Q: What surface of the target does this binder cover?

A: The target is an anti-sigma factor antagonist from Streptomyces, and the 90-residue minibinder covers a largely hydrophobic patch of helices and neighbouring loops. All structures and outcomes here are computed predictions, not assay results.

Q: The target sequence is: MDTGRRRPGRKREDDVNDPHEGHARADEATPRNTRLSICPLTDRAGVEVAGEICLPTHEAWEQALERVAQRQHGAYYFELSALTFIDMAGATALAMTAQGLHGGQRFVLECPPPALRRLLELFWPDLSVIEVAAS

The starting binder is: SRRRRRRRIRLILRRIVFNIIDYLLTDEGFDGEDDIKSLRELHQAAFNLKNLEDLKATVRKIIKDPKIVEKLLKYADEEYERLMKEEENQ

The predicted pose of the binder on its target:
Amino acid sequence: MDTGRRRPGRKREDDVNDPHEGHARADEATPRNTRLSICPLTDRAGVEVAGEICLPTHEAWEQALERVAQRQHGAYYFELSALTFIDMAGATALAMTAQGLHGGQRFVLECPPPALRRLLELFWPDLSVIEVAAS
Amino acid sequence: SRRRRRRRIRLILRRIVFNIIDYLLTDEGFDGEDDIKSLRELHQAAFNLKNLEDLKATVRKIIKDPKIVEKLLKYADEEYERLMKEEENQ
Repeated sequence: MDTGRRRPGRKREDDVNDPHEGHARADEATPRNTRLSICPLTDRAGVEVAGEICLPTHEAWEQALERVAQRQHGAYYFELSALTFIDMAGATALAMTAQGLHGGQRFVLECPPPALRRLLELFWPDLSVIEVAAS
Repeated sequence: SRRRRRRRIRLILRRIVFNIIDYLLTDEGFDGEDDIKSLRELHQAAFNLKNLEDLKATVRKIIKDPKIVEKLLKYADEEYERLMKEEENQ
């Protein structure tokens, strides 16, 4: 499995060897400290997610999901074009949060990585509150 | 505290099974119909495991290839020990 490659808007490299903890790099200068960035979107209710969701970043991911679960609005967007890796635990946290949404709430995933789409299809095929945005 | 400890153990076991699923998908290429059924069974079981022996029995029941089972049981033993020590130090 590749963890993705660094590319312009997001980050960079290809390699990968870990239990997914201290090997990634975040920005173009090969730093070793920022592996997940979650920032509010400016034009709709949601967040832009960049980097890796893996053991060292699970807490940050889960905290972001808890804040979402406290909302009572309709669609909440996850812009995922810069998400380069997500493991089974990260996908499960998203799906379990979605299962607890109130009626009328839903998650909309923009540009989810193929691995996330595969995990959702395999383990949560009927979870209609999560939708993938049409490109 | 005993209830809190039992919950922590269950979360550790669930994490181990999720890592096993990630491994089977990525490194063993579990993509056939029987493979996907096995992954779904592992995923479902992860939410009900009570101890490490329960996890290991579940792996033996679901995964058919004995060489893969051997790798998974070794991983489970090592990862459980590592995560239990990490929790003690917190």

L25, in the binder's first helix, rests against target L122. Suppose I say L25F would impair predicted recognition. True?

A: True, recognition would be impaired. F25 reaches target L119 as well as L122, but binder I21 loses target F123. The bulkier ring may disturb neighbouring packing.

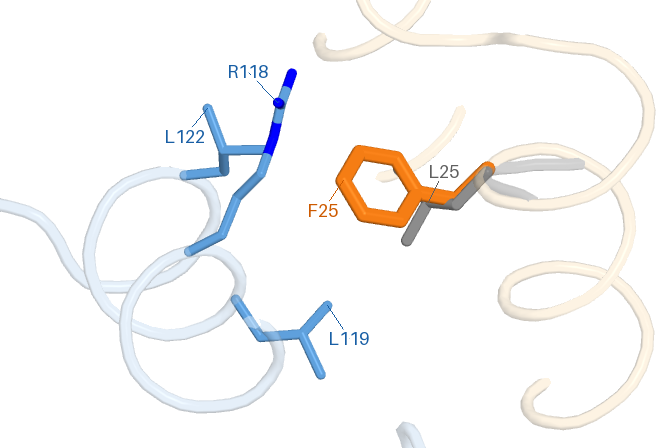
L25F beside target R118, L119 and L122, with the old side chain gray, the new one orange and target residues blue. These views use one predicted model apiece and draw its polar contacts as dashes; the text counts only contacts that most of the models share.

Q: R15, in the same helix, lies against target L55. Does R15L reduce predicted affinity?

A: No, it raises it, and this variant becomes the running best. L15 only grazes target L55, H58 and A89, while binder H43 gains a hydrogen bond to target T92 and binder D22 a salt bridge to target R5. Removing a charge beside a hydrophobic spot may be what helps.

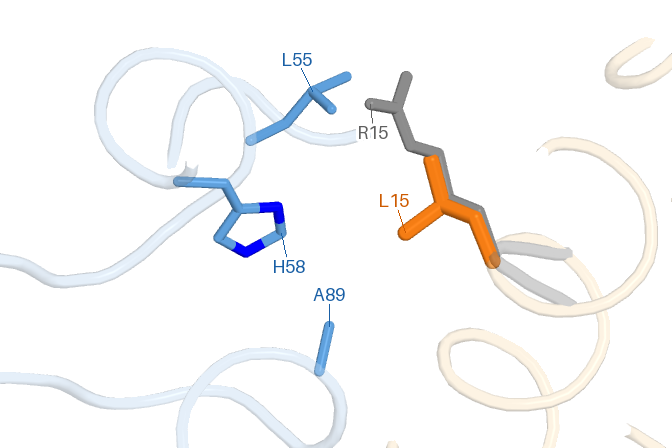
R15L with target L55, H58 and A89.

Q: F18, also in the first helix, sits on target M88, A89 and T92. Rate F18A: helps, hurts, or neutral?

A: It hurts predicted binding badly. A18 keeps M88 and A89 but loses T92, the binder shifts, and H43's hydrogen bond goes. Alanine is probably too small to fill this space.

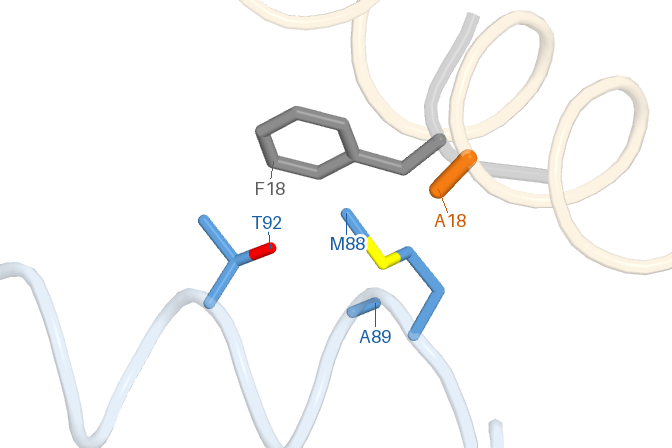
F18A with target M88, A89 and T92.

Q: F47, in the second helix, contacts target M96. Would you expect F47Y to help engagement?

A: No, it should hinder it severely. Y47 still contacts M96, so the contacts say little about why. The added hydroxyl may be costly in nonpolar surroundings.

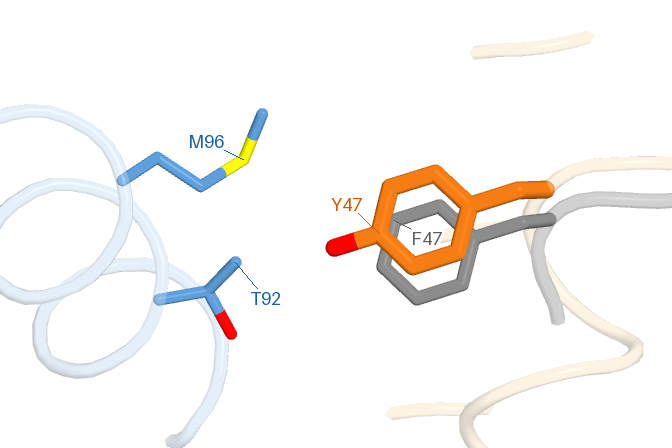
F47Y with target T92 and M96.

Q: D22, in the first helix, hydrogen-bonds to the backbone of target M88 and to target R7, pairs with target R5, and sits near the like charge of target D87. True or false: D22L is predicted to bind less tightly than the running best.

A: True, far less tightly. L22 makes no lasting contact and the binder shifts. Leucine's side chain cannot accept the hydrogen bond from M88, a loss that probably outweighs any relief from charge repulsion.

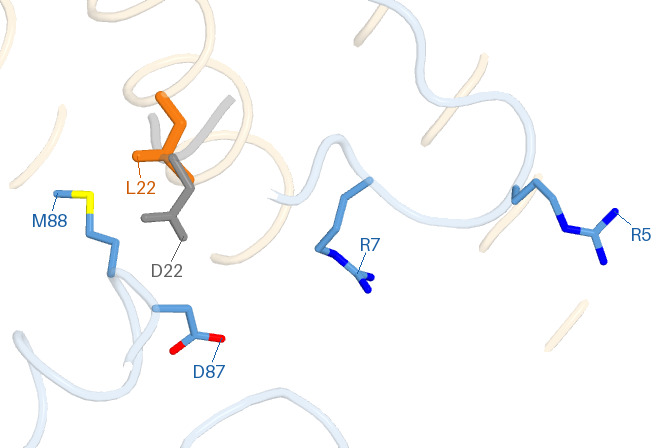
D22L with target R5, R7, D87 and M88.

Q: I36, in the second helix, leans on target L122. The claim is that I36H would impair predicted recognition. True?

A: Not true; recognition would improve, and the change is kept. H36 still leans on L122, and D22's salt bridge to target R5 disappears, so that bridge looks dispensable. The contacts don't explain the gain, though a flat, partly polar ring may suit this spot.

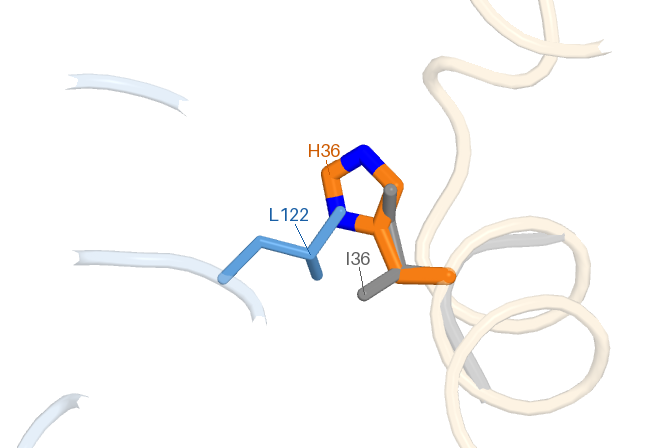
I36H with target L122.

Q: Now F18L with Y75F. F18 covers target M88, A89 and T92. Y75, in the fourth helix, lies along R6, R7 and P8 in the target's N-terminal tail and hydrogen-bonds to R6's backbone. Does the pair reduce predicted affinity?

A: No, it leaves it about as is, and neither change is kept. The binder shifts, L18 retains phenylalanine's partners, and F75 keeps its packing without the hydrogen bond. Leucine seems large enough at 18, though the changes could offset each other.

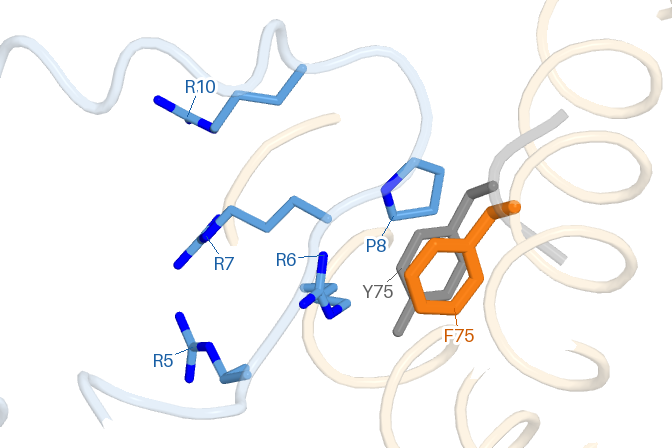
Y75F with target R5, R6, R7, P8 and R10.

Q: Rate Y75F alone, at that same tail contact: helps, hurts, or neutral?

A: Neutral in the prediction, so it is not kept. F75 still lies along target R6, R7 and P8, and binder D31 gains a salt bridge to target R118. The hydroxyl appears unnecessary, which also suggests F18L is tolerated.

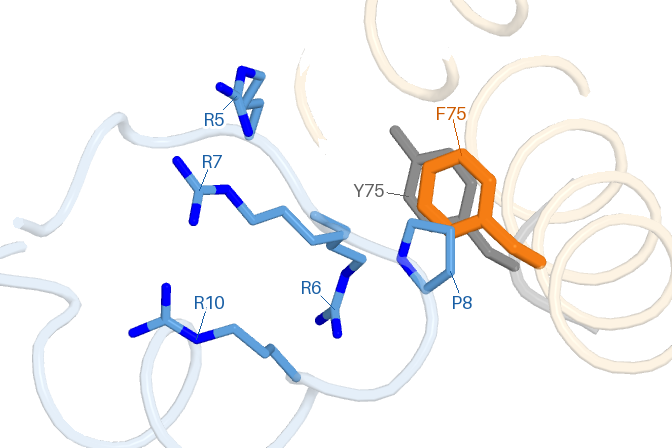
Y75F with target R5, R6, R7, P8 and R10.

Q: R82, in the fourth helix, hydrogen-bonds to the backbone of target G4. Would you expect R82T to help engagement?

A: No, engagement seems unaffected, and R82 stays. The binder shifts, T82 touches target R6, and binder E79 forms a salt bridge with R6. Tail contacts may be easily exchanged.

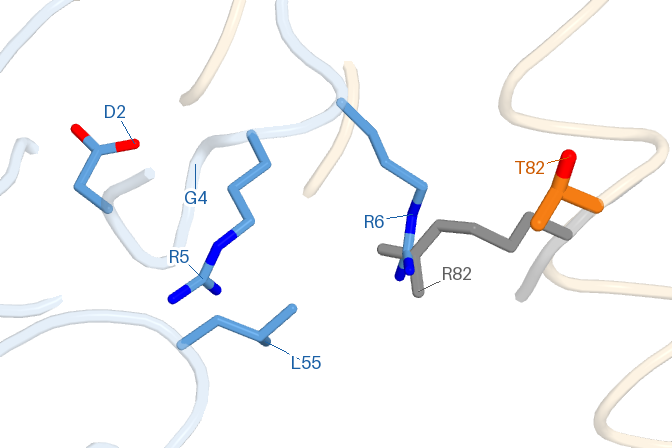
R82T with target D2, G4, R5, R6 and L55.

Q: K71, also in the fourth helix, has no stable target contact. True or false: K71R is predicted to bind less tightly than the running best.

A: False; binding is roughly equal, and K71 stays. R71 just brushes target G9, and keeping the same charge at the periphery probably alters little.

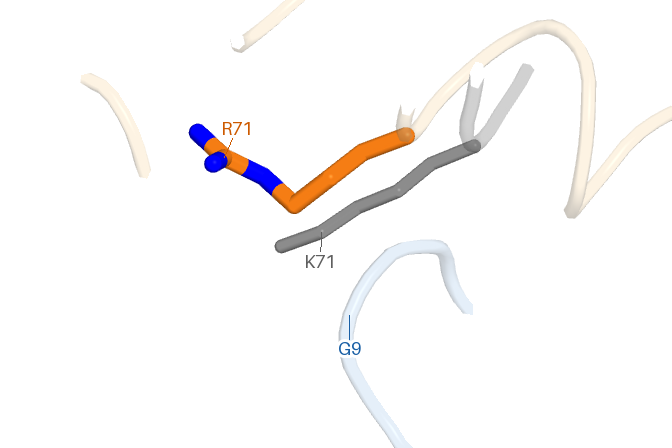
K71R with target G9.

Q: Back to R82 and its bond to target G4. Suppose I say R82A would impair predicted recognition. True?

A: Not true; recognition stays steady, and the running best stands. The binder shifts and A82 holds no contact, so the G4 bond seems to contribute little.

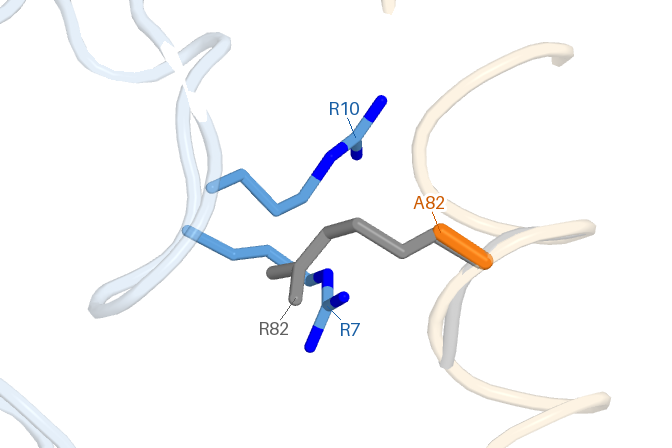
R82A with target R7 and R10.

Q: Next is F18W with D27E, both in the first helix. F18 sits on target M88, A89 and T92, and D27 forms a salt bridge with target R7. Does the pair reduce predicted affinity?

A: Yes, sharply. W18 keeps the same partners, but binder I21 loses target M88 and binder H43 its bond to T92, while E27 scarcely reaches R7. Tryptophan may crowd the patch, but neither change can be blamed alone.

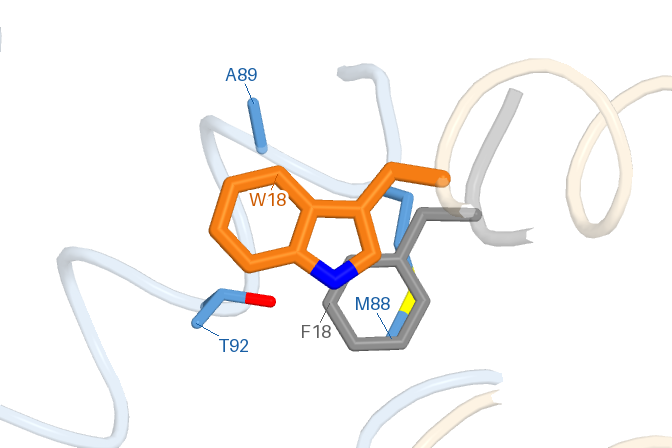
F18W with target M88, A89 and T92.

Q: H36 rests on target L122. Rate H36Q: helps, hurts, or neutral?

A: It hurts predicted binding. Q36 touches L122 too, so the contacts offer no explanation. Since histidine beats both isoleucine and glutamine, its ring shape may matter more than polarity alone.

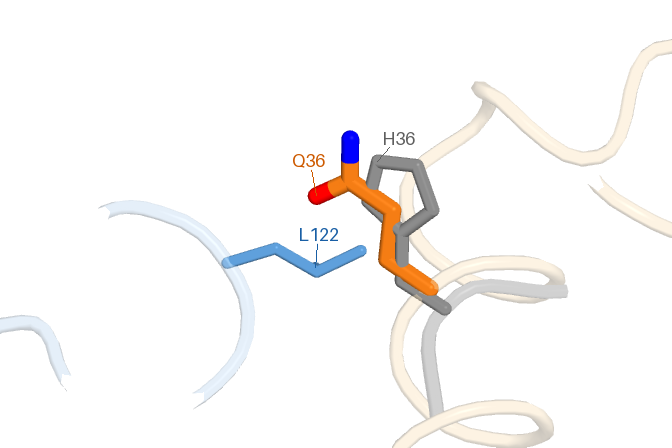
H36Q with target L122.

Q: L39, in the second helix, presses against target F123. Would you expect L39P to help engagement?

A: No, it should hinder it drastically, and the binder can no longer be placed reliably. Proline lacks a backbone NH and probably breaks the helix carrying H36, R40 and H43.

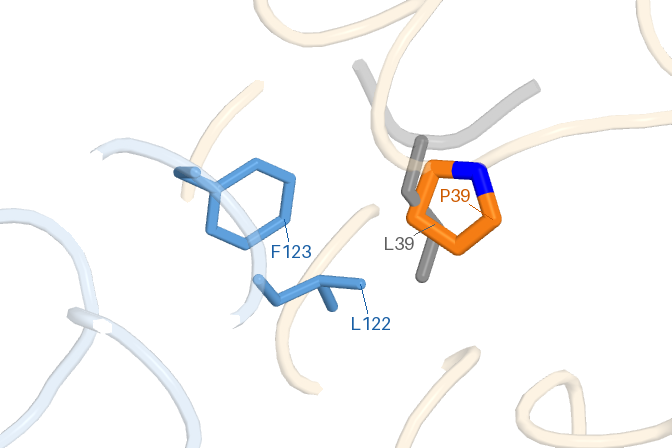
L39P with target L122 and F123.

Q: T26, in the first helix, hydrogen-bonds to target R7. True or false: T26E is predicted to bind less tightly than the running best.

A: False; binding is roughly equal, and the change is dropped. E26 forms salt bridges with target R5 and R7, but exposed charge pairs on a presumably flexible tail may be worth little.

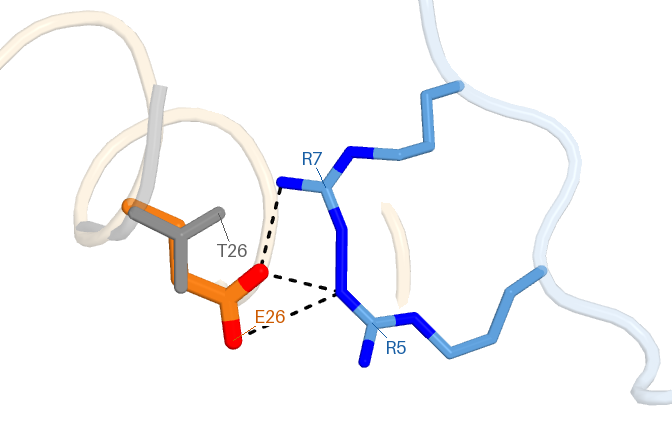
T26E with target R5 and R7.

Q: Consider T26N with Y75R. T26 bonds to target R7, and Y75 lies along target R6, R7 and P8. The claim is that the pair would impair predicted recognition. True?

A: Not true; recognition would improve, and both changes enter the running best. The binder shifts, and neither new residue keeps a stable target contact. R75 may repel the arginine-rich tail and leave the binder to settle on the helical patch, but neither change can be credited separately.

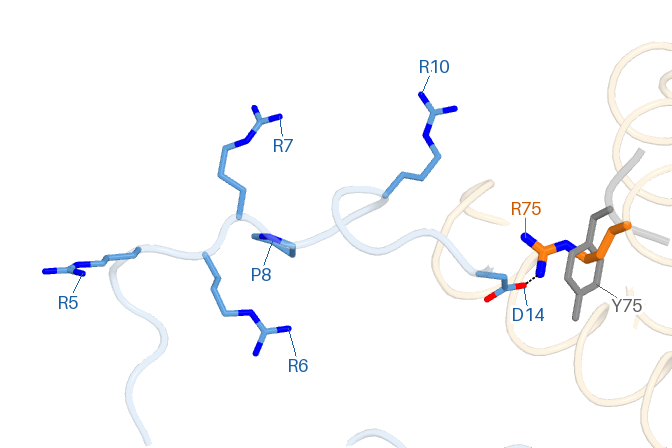
Y75R with target R5, R6, R7, P8, R10 and D14.

Q: L25 now only skims target R118, L119 and L122. Does L25Y reduce predicted affinity?

A: Yes, greatly. Y25 packs against L122, yet as with phenylalanine, an aromatic ring seems too bulky here, and the hydroxyl may add to the cost.

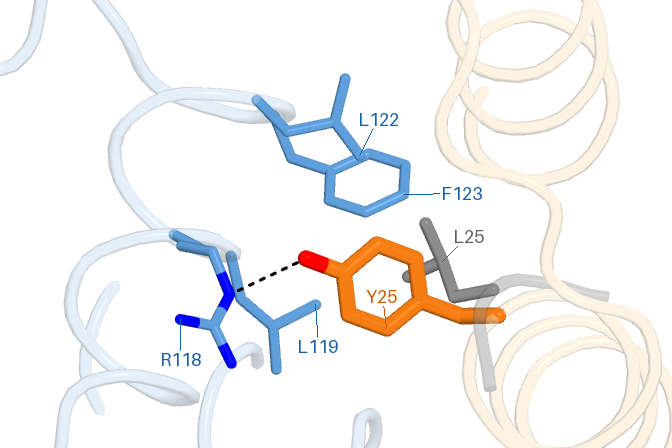
L25Y with target R118, L119, L122 and F123.

Q: Which design is best overall?

A: The one carrying R15L, T26N, I36H and Y75R. It is predicted to bind far better than the start, with a confidently modelled interface.

Its sequence is: SRRRRRRRIRLILRLIVFNIIDYLLNDEGFDGEDDHKSLRELHQAAFNLKNLEDLKATVRKIIKDPKIVEKLLKRADEEYERLMKEEENQ

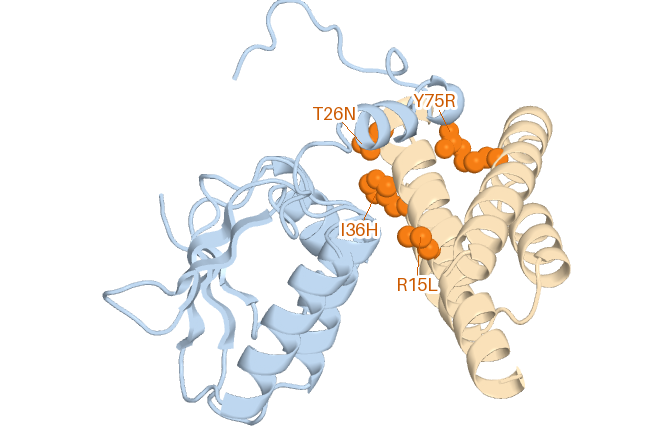
The final complex, with the target pale blue, the binder pale orange and side chains that differ from the start as orange spheres.

Q: What does this target want from a binder?

A: The predictions favor hydrophobic packing from two helices, supported by hydrogen bonds. In the binder's first helix, position 18 needs phenylalanine or probably leucine over target M88, A89 and T92, and I21 covers target M88 and F123. Aspartate at 22 bonds to M88's backbone, and leucine is preferred at 15 and 25. In the following loop, D31 pairs with target R118.

In the binder's second helix, the predictions favor histidine at 36 against target L122, leucine at 39 against F123, and phenylalanine at 47 against M96. R40 bonds to L122's backbone, while H43 packs against target M88, F123 and W124 and bonds to T92, though neither was varied.

They argue against alanine and possibly tryptophan at 18, leucine at 22, aromatics at 25, glutamine at 36, proline at 39 and tyrosine at 47. Extra contacts with the target's arginine-rich tail bring no predicted benefit.